# Designing a minibinder against a UBC domain

The target is a UBC core domain-containing protein, with the fold of the ubiquitin-conjugating enzymes. Its site takes in the N-terminal strand at the edge of the sheet, the loop that follows, a neighbouring helix and, across the sheet, the C-terminal end of the chain.

Target sequence: MTDVTLYGPPDTDYSGGLFIAILTFTKDYPFEPPTMCFQSRMWHPNIYKDGKVCISILHKPEEDDMGYEHIDERWSPAQSVHSVLLSVIGMLGSPNDESPANVDAAKMLREDRKAYKREVQRCVERSLEM

The starting design, a 77-residue minibinder: DIVERIVKFIKEVDPDGTLTYRFERLKKNVYVLRVENKNGKTVIFVFVSESDGKKSRFFTRPRLRKMRRILERFKRR

Folding the sequences together gives this model.
Amino acid sequence: MTDVTLYGPPDTDYSGGLFIAILTFTKDYPFEPPTMCFQSRMWHPNIYKDGKVCISILHKPEEDDMGYEHIDERWSPAQSVHSVLLSVIGMLGSPNDESPANVDAAKMLREDRKAYKREVQRCVERSLEM
Amino acid sequence: DIVERIVKFIKEVDPDGTLTYRFERLKKNVYVLRVENKNGKTVIFVFVSESDGKKSRFFTRPRLRKMRRILERFKRR
Repeated sequence: MTDVTLYGPPDTDYSGGLFIAILTFTKDYPFEPPTMCFQSRMWHPNIYKDGKVCISILHKPEEDDMGYEHIDERWSPAQSVHSVLLSVIGMLGSPNDESPANVDAAKMLREDRKAYKREVQRCVERSLEM
Repeated sequence: DIVERIVKFIKEVDPDGTLTYRFERLKKNVYVLRVENKNGKTVIFVFVSESDGKKSRFFTRPRLRKMRRILERFKRR
């Protein structure tokens, strides 16, 4: 397992945060993707409430019907930890609310963006505490 | 320069030189710092700077305080 500390990307609602996640590798890596789970509280349509990240690069092509389009890159053995990190950074700036891992966050983003930003800001503030 | 500031910060936290580290640029404005302790454990820091070349906001007091705590605990893991 590898600890990752991620600075909240500037020009996103996560700006100013310092979020901790864990990358977990199986013995089948790199033929299987790692999993990534935030330990810091997160509020995002593509992050499960328990912190597990749900983005296309963390799914093999044969994991069909995830709602990913053909242009969304899936896992392959040619991918790397760097690819995953870049994809997570992109996810934070461009949430996908059409096939959400967190339905409540997706609904809030669609229907009350101001409340969504407040919840994200709470996550940012918490990330700087113990 | 972000690299110089990070190196200076690590030297302040780890004056005895027990940590080894490697700094990589993944793409424009995205940097990765890999840190290894004396027990061979690794932690990764990911920095995303502003795209317009404005000064980095990585080094505010709250963020430096948390990074110090992370690294000080990590030195003993």

All structures and outcomes here are computed, and none has been checked by experiment.

At the start, the binder's third strand runs alongside the target's edge strand, with binder Ile44 and Val46 making backbone hydrogen bonds to target Asp3, Thr5 and Tyr7. The binder's first two strands meet the target helix at His82, Leu86 and Ile89, while its second helix reaches target Leu18, Ile20 and the C-terminus. Each round edits the current lead, the best design so far.

## Round 1: V46S and E50Y

The predicted effect of V46S with E50Y is strongly unfavorable for binding. In the binder's third strand, Ser46 keeps the backbone hydrogen bonds but loses valine's contact with target Leu6 and Leu85. In the following loop, Tyr50 rests against target Pro10, as glutamate did.

Binder Val30 also leaves target Ile89, and the hold on target Tyr7 loosens. A small polar side chain in a greasy spot is the likelier cause, though the edits are not separated.

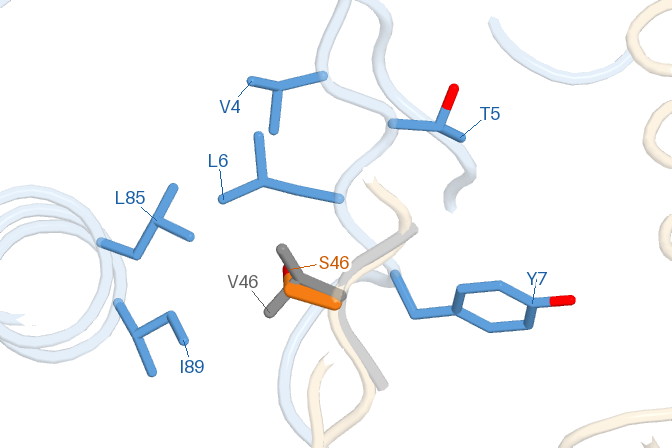
V46S, with the old side chain in gray, the new one in orange and target residues including Leu6, Leu85 and Ile89 in blue. The close-ups each come from a single predicted structure, whose polar contacts are dashed; the discussion ignores those that don't recur across predictions.

## Round 2: R63L and R69K

The R63L and R69K variant, set against the current lead, is a weaker predicted binder. Both edits lie in the binder's second helix. Arg63 spans target Tyr7, Gly16 and Leu18, whereas leucine reaches only Tyr7, and Lys69 keeps little of arginine's contact with target Met130.

The backbone hydrogen bond from binder Phe58 to target Tyr7 also goes. Arginine's reach may matter at either position.

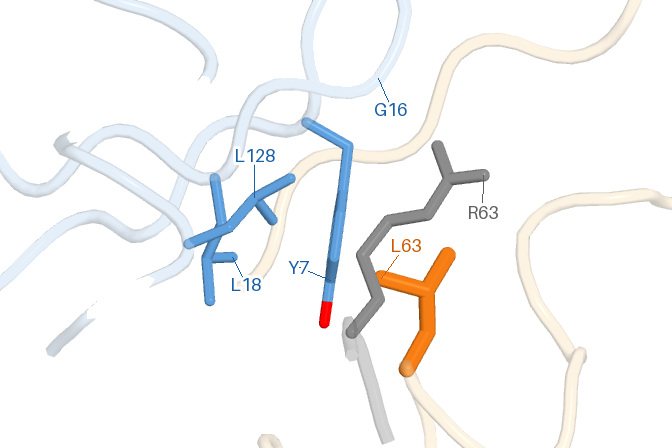
R63L beside target Tyr7, Gly16, Leu18 and Leu128.

## Round 3: F45P and E50I

With F45P and E50I, the binder is expected to associate far less readily than the current lead. Before the edits, binder Phe45 lies against target Thr5, and binder Glu50 against target Pro10. The variant cannot be placed reliably on the target, so there are no new contacts to read.

Proline lacks an amide hydrogen and fits poorly within a strand. It plausibly distorts the segment that pairs with the target, although E50I may contribute.

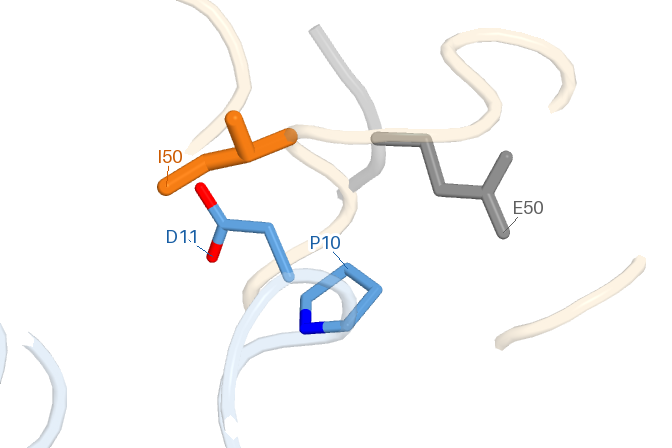
E50I with target Pro10 and Asp11.

## Round 4: V46A and V48A

If V46A and V48A go ahead, the current lead is predicted to remain the better binder. Binder Ala46 still pairs through its backbone but no longer reaches target Leu6 or Leu85. Further along the strand, Ala48 keeps target Pro9 and gives up Pro10 and Ile89.

Binder Phe58 comes away from target Tyr7 as well. The strand pairing seems to need hydrophobic bulk alongside it.

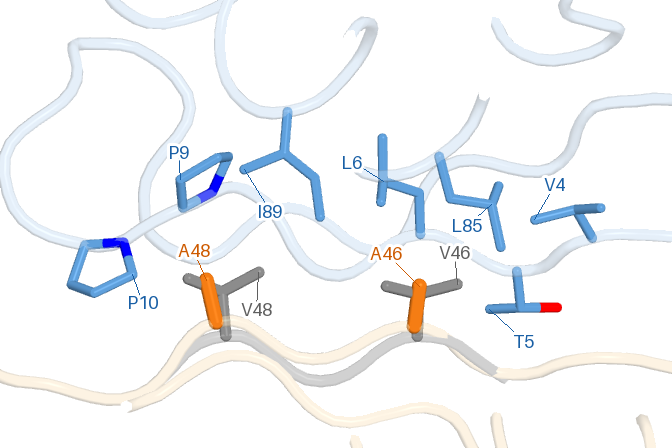
V46A and V48A among target Leu6, Pro9, Pro10, Leu85 and Ile89.

## Round 5: L26F and K66L

The computed effect of L26F with K66L is neutral. In the binder's first strand, Phe26 adds target Leu85 to the existing contacts with His82 and Leu86. In the second helix, Leu66 keeps target Leu18 and gains Met130, but loses Ile20, Leu128 and the hydrogen bond to the Ser127 backbone.

Nearby, binder Ile70 settles against target Ile20, and binder Arg69 bonds to the target's Met130 backbone. Gains and losses may cancel, and neither edit is kept.

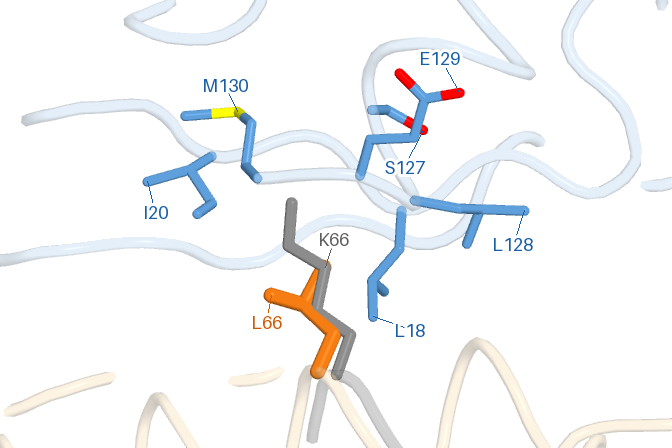
K66L near target Leu18, Ile20, Ser127 and Met130.

## Round 6: R34K and V46T

Set against the current lead, the R34K and V46T variant is modelled as a weaker binder. Arg34, in the binder's second strand, only grazes target His82, and lysine makes no lasting contact. Binder Thr46 keeps valine's contacts and adds a hydrogen bond to the target's Thr5 backbone.

However, binder Val30 and Ile44 lose target Ile89 and Val4, respectively. Threonine is close to valine in shape, so the cost may come from putting a hydroxyl among hydrophobic neighbours.

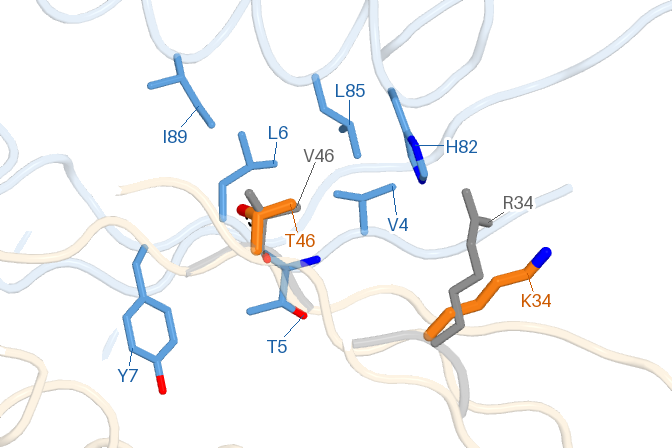
V46T and R34K with target Thr5, Leu6, His82 and Leu85.

## Round 7: T42L and V46Y

With T42L and V46Y, the binder is predicted to associate about as readily as the current lead. Binder Leu42 makes firmer contact with target Thr2. Binder Tyr46 preserves the strand pairing and the contacts with target Leu6 and Leu85, extends to Val4 and His82, and hydrogen-bonds to that histidine.

Meanwhile, binder Glu24 loses its own bond to target His82. There appears to be room for a ring at position 46, but this pair brings no net gain and is not carried forward.

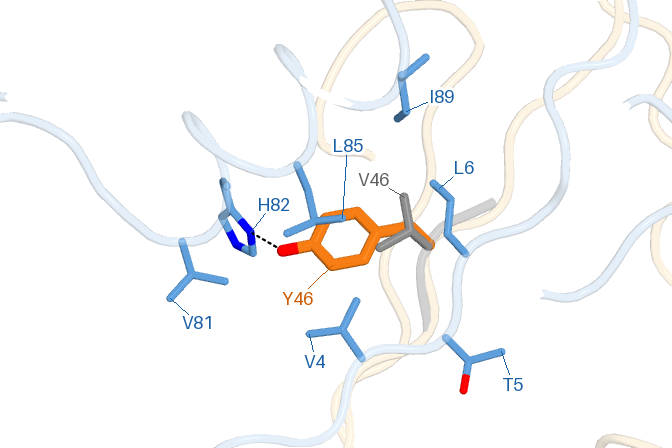
V46Y among target Val4, Leu6, His82 and Leu85.

## Round 8: E50N and R69L

If E50N and R69L go ahead, the current lead is expected to be matched as a binder. Binder Asn50 still lies against target Pro10, binder Leu69 still meets target Met130, and nothing else shifts. Neither charge seems essential in this setting, and the starting design remains the current lead.

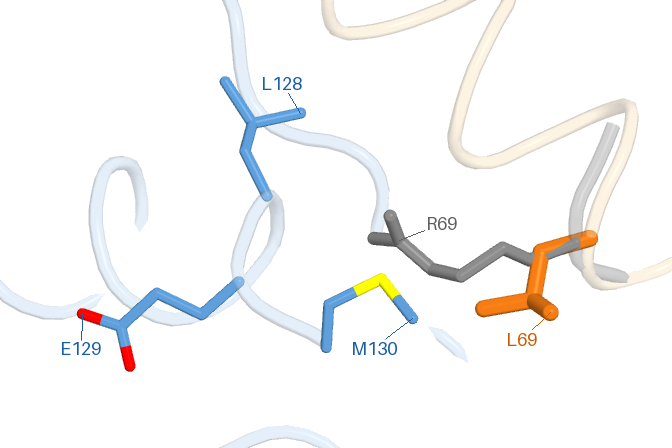
R69L beside target Leu128, Glu129 and Met130.

## Round 9: V43L and I70V

The predicted effect of V43L with I70V is favorable for binding. Leu43, in the binder's third strand, rests on target Asp3 as valine did. Val70, in the second helix, remains at the fringe of target Thr5 and Ile20.

The gain appears next door, where binder Thr42 now contacts target Thr2 and forms a backbone hydrogen bond with Asp3. Longer strand pairing may outweigh the contacts lost at target His82, Val4 and Ser127. Neither edit can take sole credit, and both are carried forward in the current lead.

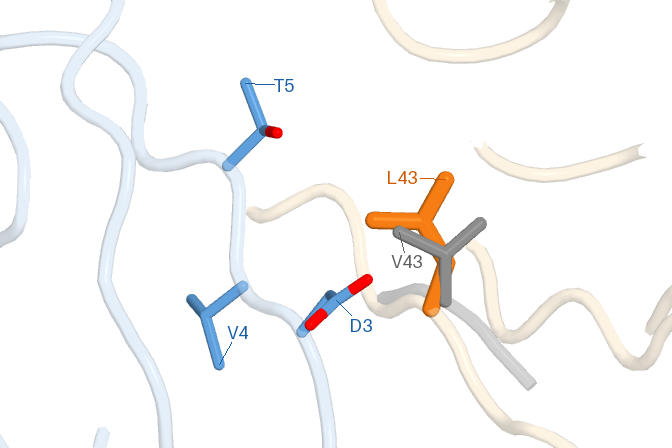
V43L alongside target Asp3, Val4 and Thr5.

## Round 10: L26M and K66R

The L26M and K66R variant is a weaker predicted binder than the current lead. Binder Met26 covers target His82 and Leu86 much as leucine did. Binder Arg66 keeps lysine's contacts, adds target Leu128 and Met130, and bonds to the Met130 backbone.

Against that, binder Arg69 loses a hydrogen bond to the target's Leu128 backbone, and binder Glu50 approaches the like charge of target Asp11. These mixed changes do not clearly explain the result.

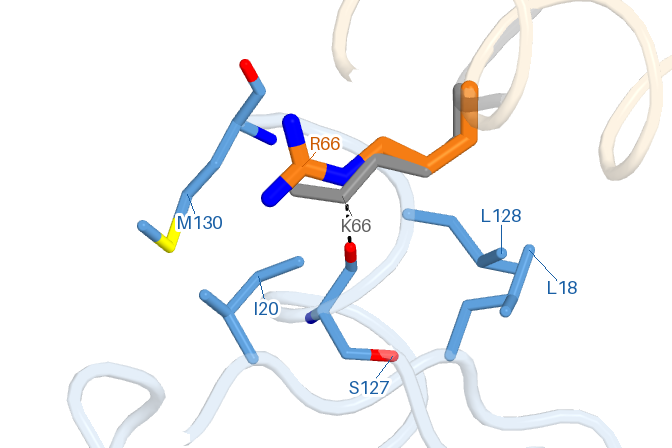
K66R with target Leu18, Ile20, Ser127, Leu128 and Met130.

## Round 11: L43I and P62D

Carrying L43I and P62D, the binder is modelled to associate less readily than the current lead. Binder Ile43 retains the contact with target Asp3. Pro62, in the binder's second helix, only brushes target Leu128, and aspartate finds no stable partner.

Binder Arg69 again loses its bond to the target's Leu128 backbone. Replacing proline could shift the helix, but the contacts say little about which edit is responsible.

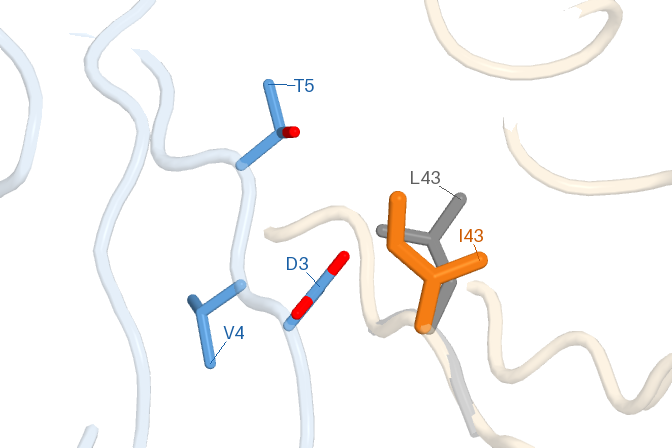
L43I next to target Asp3, Val4 and Thr5.

## Round 12: I44N and V46M

If I44N and V46M go ahead, the current lead is predicted to be much the better binder. Both third-strand positions keep their backbone hydrogen bonds. Binder Asn44 loses contact with target Thr2, while binder Met46 reaches beyond target Leu6 and Leu85 to Leu86 and Ile89.

Binder Val30 loses target Ile89, and the hold of binder Phe58 and Met67 on target Tyr7 slackens. Asparagine may be too polar for its place, methionine may crowd its neighbours, or both.

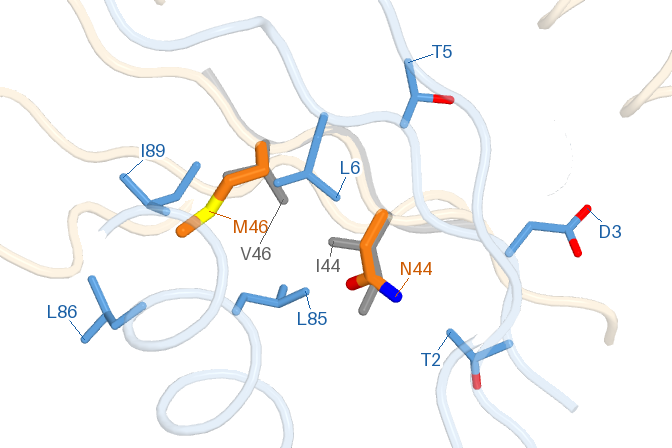
V46M and I44N with target Thr2, Leu6, Leu85, Leu86 and Ile89.

## Round 13: V30A and F58M

V30A with F58M is computed to be neutral for binding. In the binder's second strand, Ala30 loses target Leu86 and scarcely reaches Ile89. In the binder's loop, Met58 reproduces phenylalanine's packing and backbone hydrogen bond with target Tyr7.

Contacts return at target His82 and Val4, while binder Thr42 loses its backbone bond to target Asp3. Both edited positions seem to tolerate some change, but the current lead stays as it is.

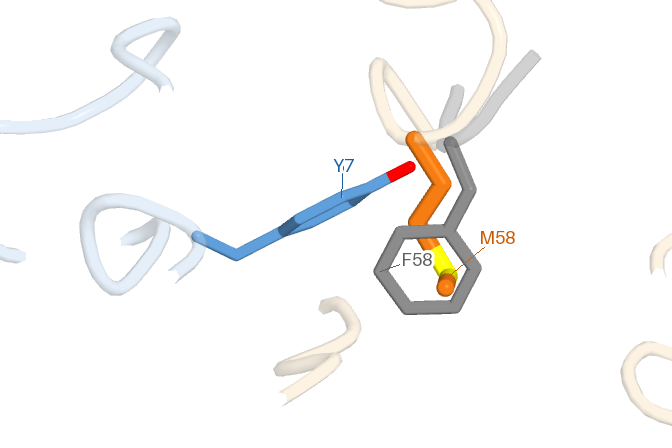
F58M against target Tyr7.

## Round 14: R63L and K66A

Compared with the current lead, the R63L and K66A variant is expected to bind more weakly. Binder Leu63 keeps target Tyr7 and Leu18 and trades Gly16 for Leu128. Binder Ala66 touches only target Leu128, giving up Leu18, Ile20 and the bond to the Ser127 backbone.

Binder Phe58 also loses its hydrogen bond to target Tyr7. Long basic side chains probably suit this patch because their stems cover hydrophobic residues while their tips can reach backbone carbonyls.

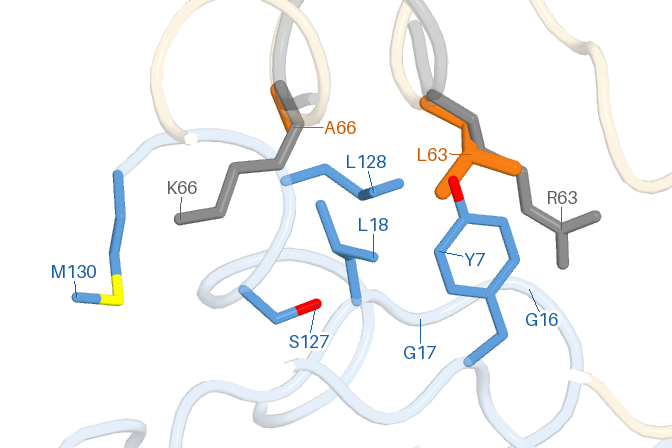
R63L and K66A near target Tyr7, Gly16, Leu18, Ser127 and Leu128.

## Round 15: E12S and L26I

With E12S and L26I, the binder is predicted to associate more readily than the current lead. Position 12, in the binder's first helix, has no persistent target contact before or after. Binder Ile26 covers target His82 and Leu86 as leucine did, and binder Glu24 regains its hydrogen bond to His82.

Beta-branched isoleucine favors strands and may steady this one, though an indirect effect of Ser12 is also possible. Both edits join the current lead.

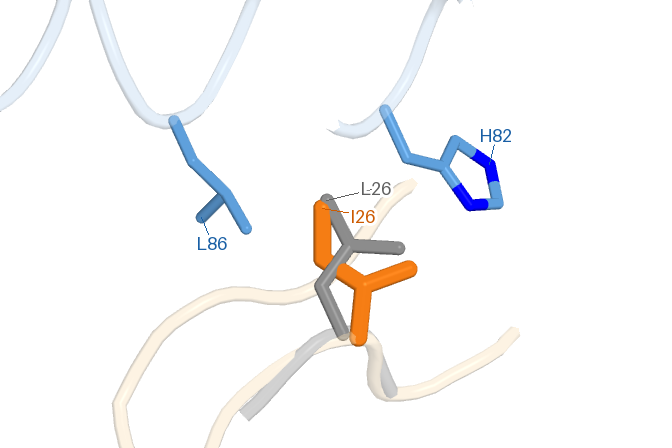
L26I facing target His82 and Leu86.

## Round 16: V46A and R63L

If V46A and R63L go ahead, the current lead is expected to be the better binder by a wide margin. Binder Ala46 loses target Leu6 and Leu85, and binder Leu63 exchanges target Gly16 and Leu18 for Tyr7 and Leu128.

Binder Val30 and Lys66 also part from target Ile89 and Ile20, respectively. Disturbing both faces of the target's sheet at once may account for the size of the drop.

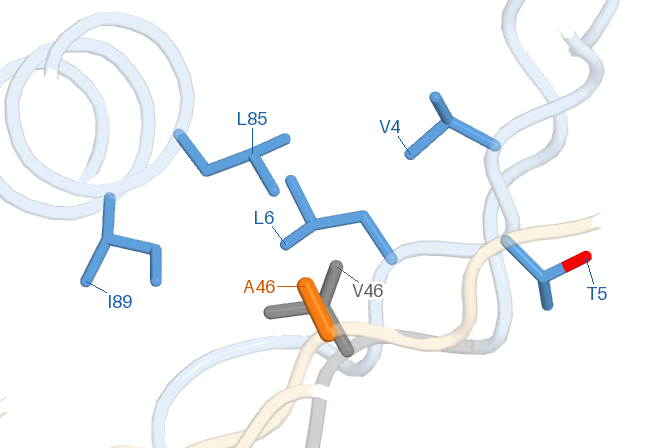
V46A among target Val4, Leu6, Leu85 and Ile89.

## Round 17: V48A and S49A

The predicted effect of V48A with S49A is strongly unfavorable. Binder Ala48 keeps target Pro9 but loses Pro10 and Ile89. Position 49, in the binder's loop, hardly meets target Pro10 as either serine or alanine.

Val48 bridges the target's loop and helix, and losing that bridge is the simplest explanation, though S49A could also alter the binder's loop. Neither edit is kept.

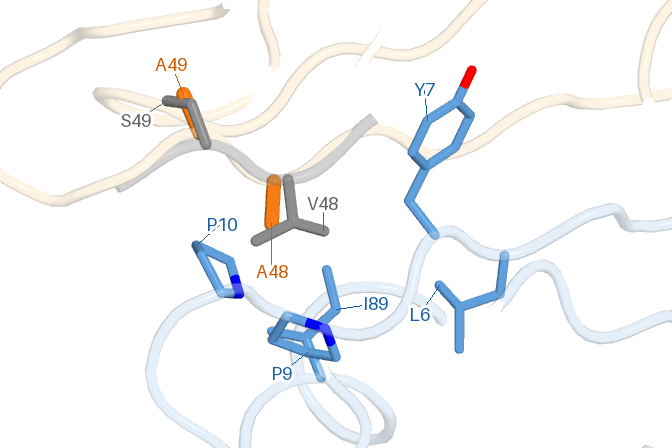
V48A and S49A beside target Pro9, Pro10 and Ile89.

## The final design

The best design is that of round 15, carrying E12S, L26I, V43L and I70V. Its interface is modelled with confidence, and it is predicted to bind far better than the start.

Final sequence: DIVERIVKFIKSVDPDGTLTYRFERIKKNVYVLRVENKNGKTLIFVFVSESDGKKSRFFTRPRLRKMRRVLERFKRR

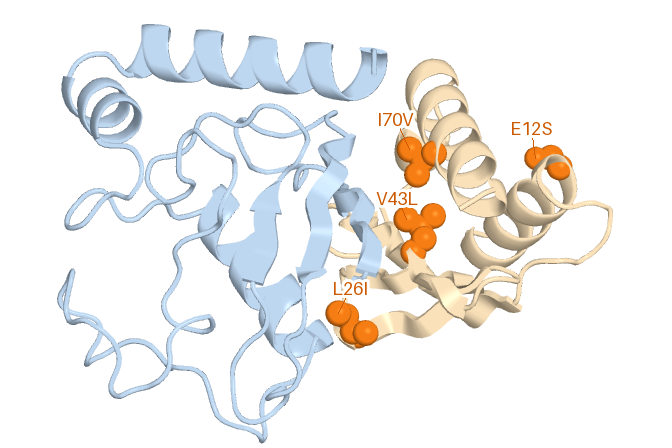
The final complex, with the target in pale blue, the binder in pale orange and side chains that differ from the start as orange spheres.

## What this target wants from a binder

The predictions favor a binder strand paired with target Asp3, Thr5 and Tyr7 through the backbones of binder residues 42, 44 and 46, and supported by hydrophobic side chains. Binder Val46 covers target Leu6 and Leu85, with tyrosine tolerated there, and binder Val48 links target Pro9 and Pro10 to Ile89. Leu43 and Ile44 belong to the same strand in the best design.

On one flank, the favored arrangement puts binder Ile26 against target His82 and Leu86, with binder Glu24 bonding to the histidine. On the other, long side chains such as binder Arg63 and Lys66 cover target Leu18 and reach toward the C-terminus. Binder positions 30, 50, 58 and 69 each accept at least one substitution.

Because the edits come in pairs, preferences at single positions remain inferences. With that caution, the predictions argue against proline in the pairing strand, asparagine at binder position 44, small or small polar residues at 46, alanine at 48 or 66, and leucine at 63.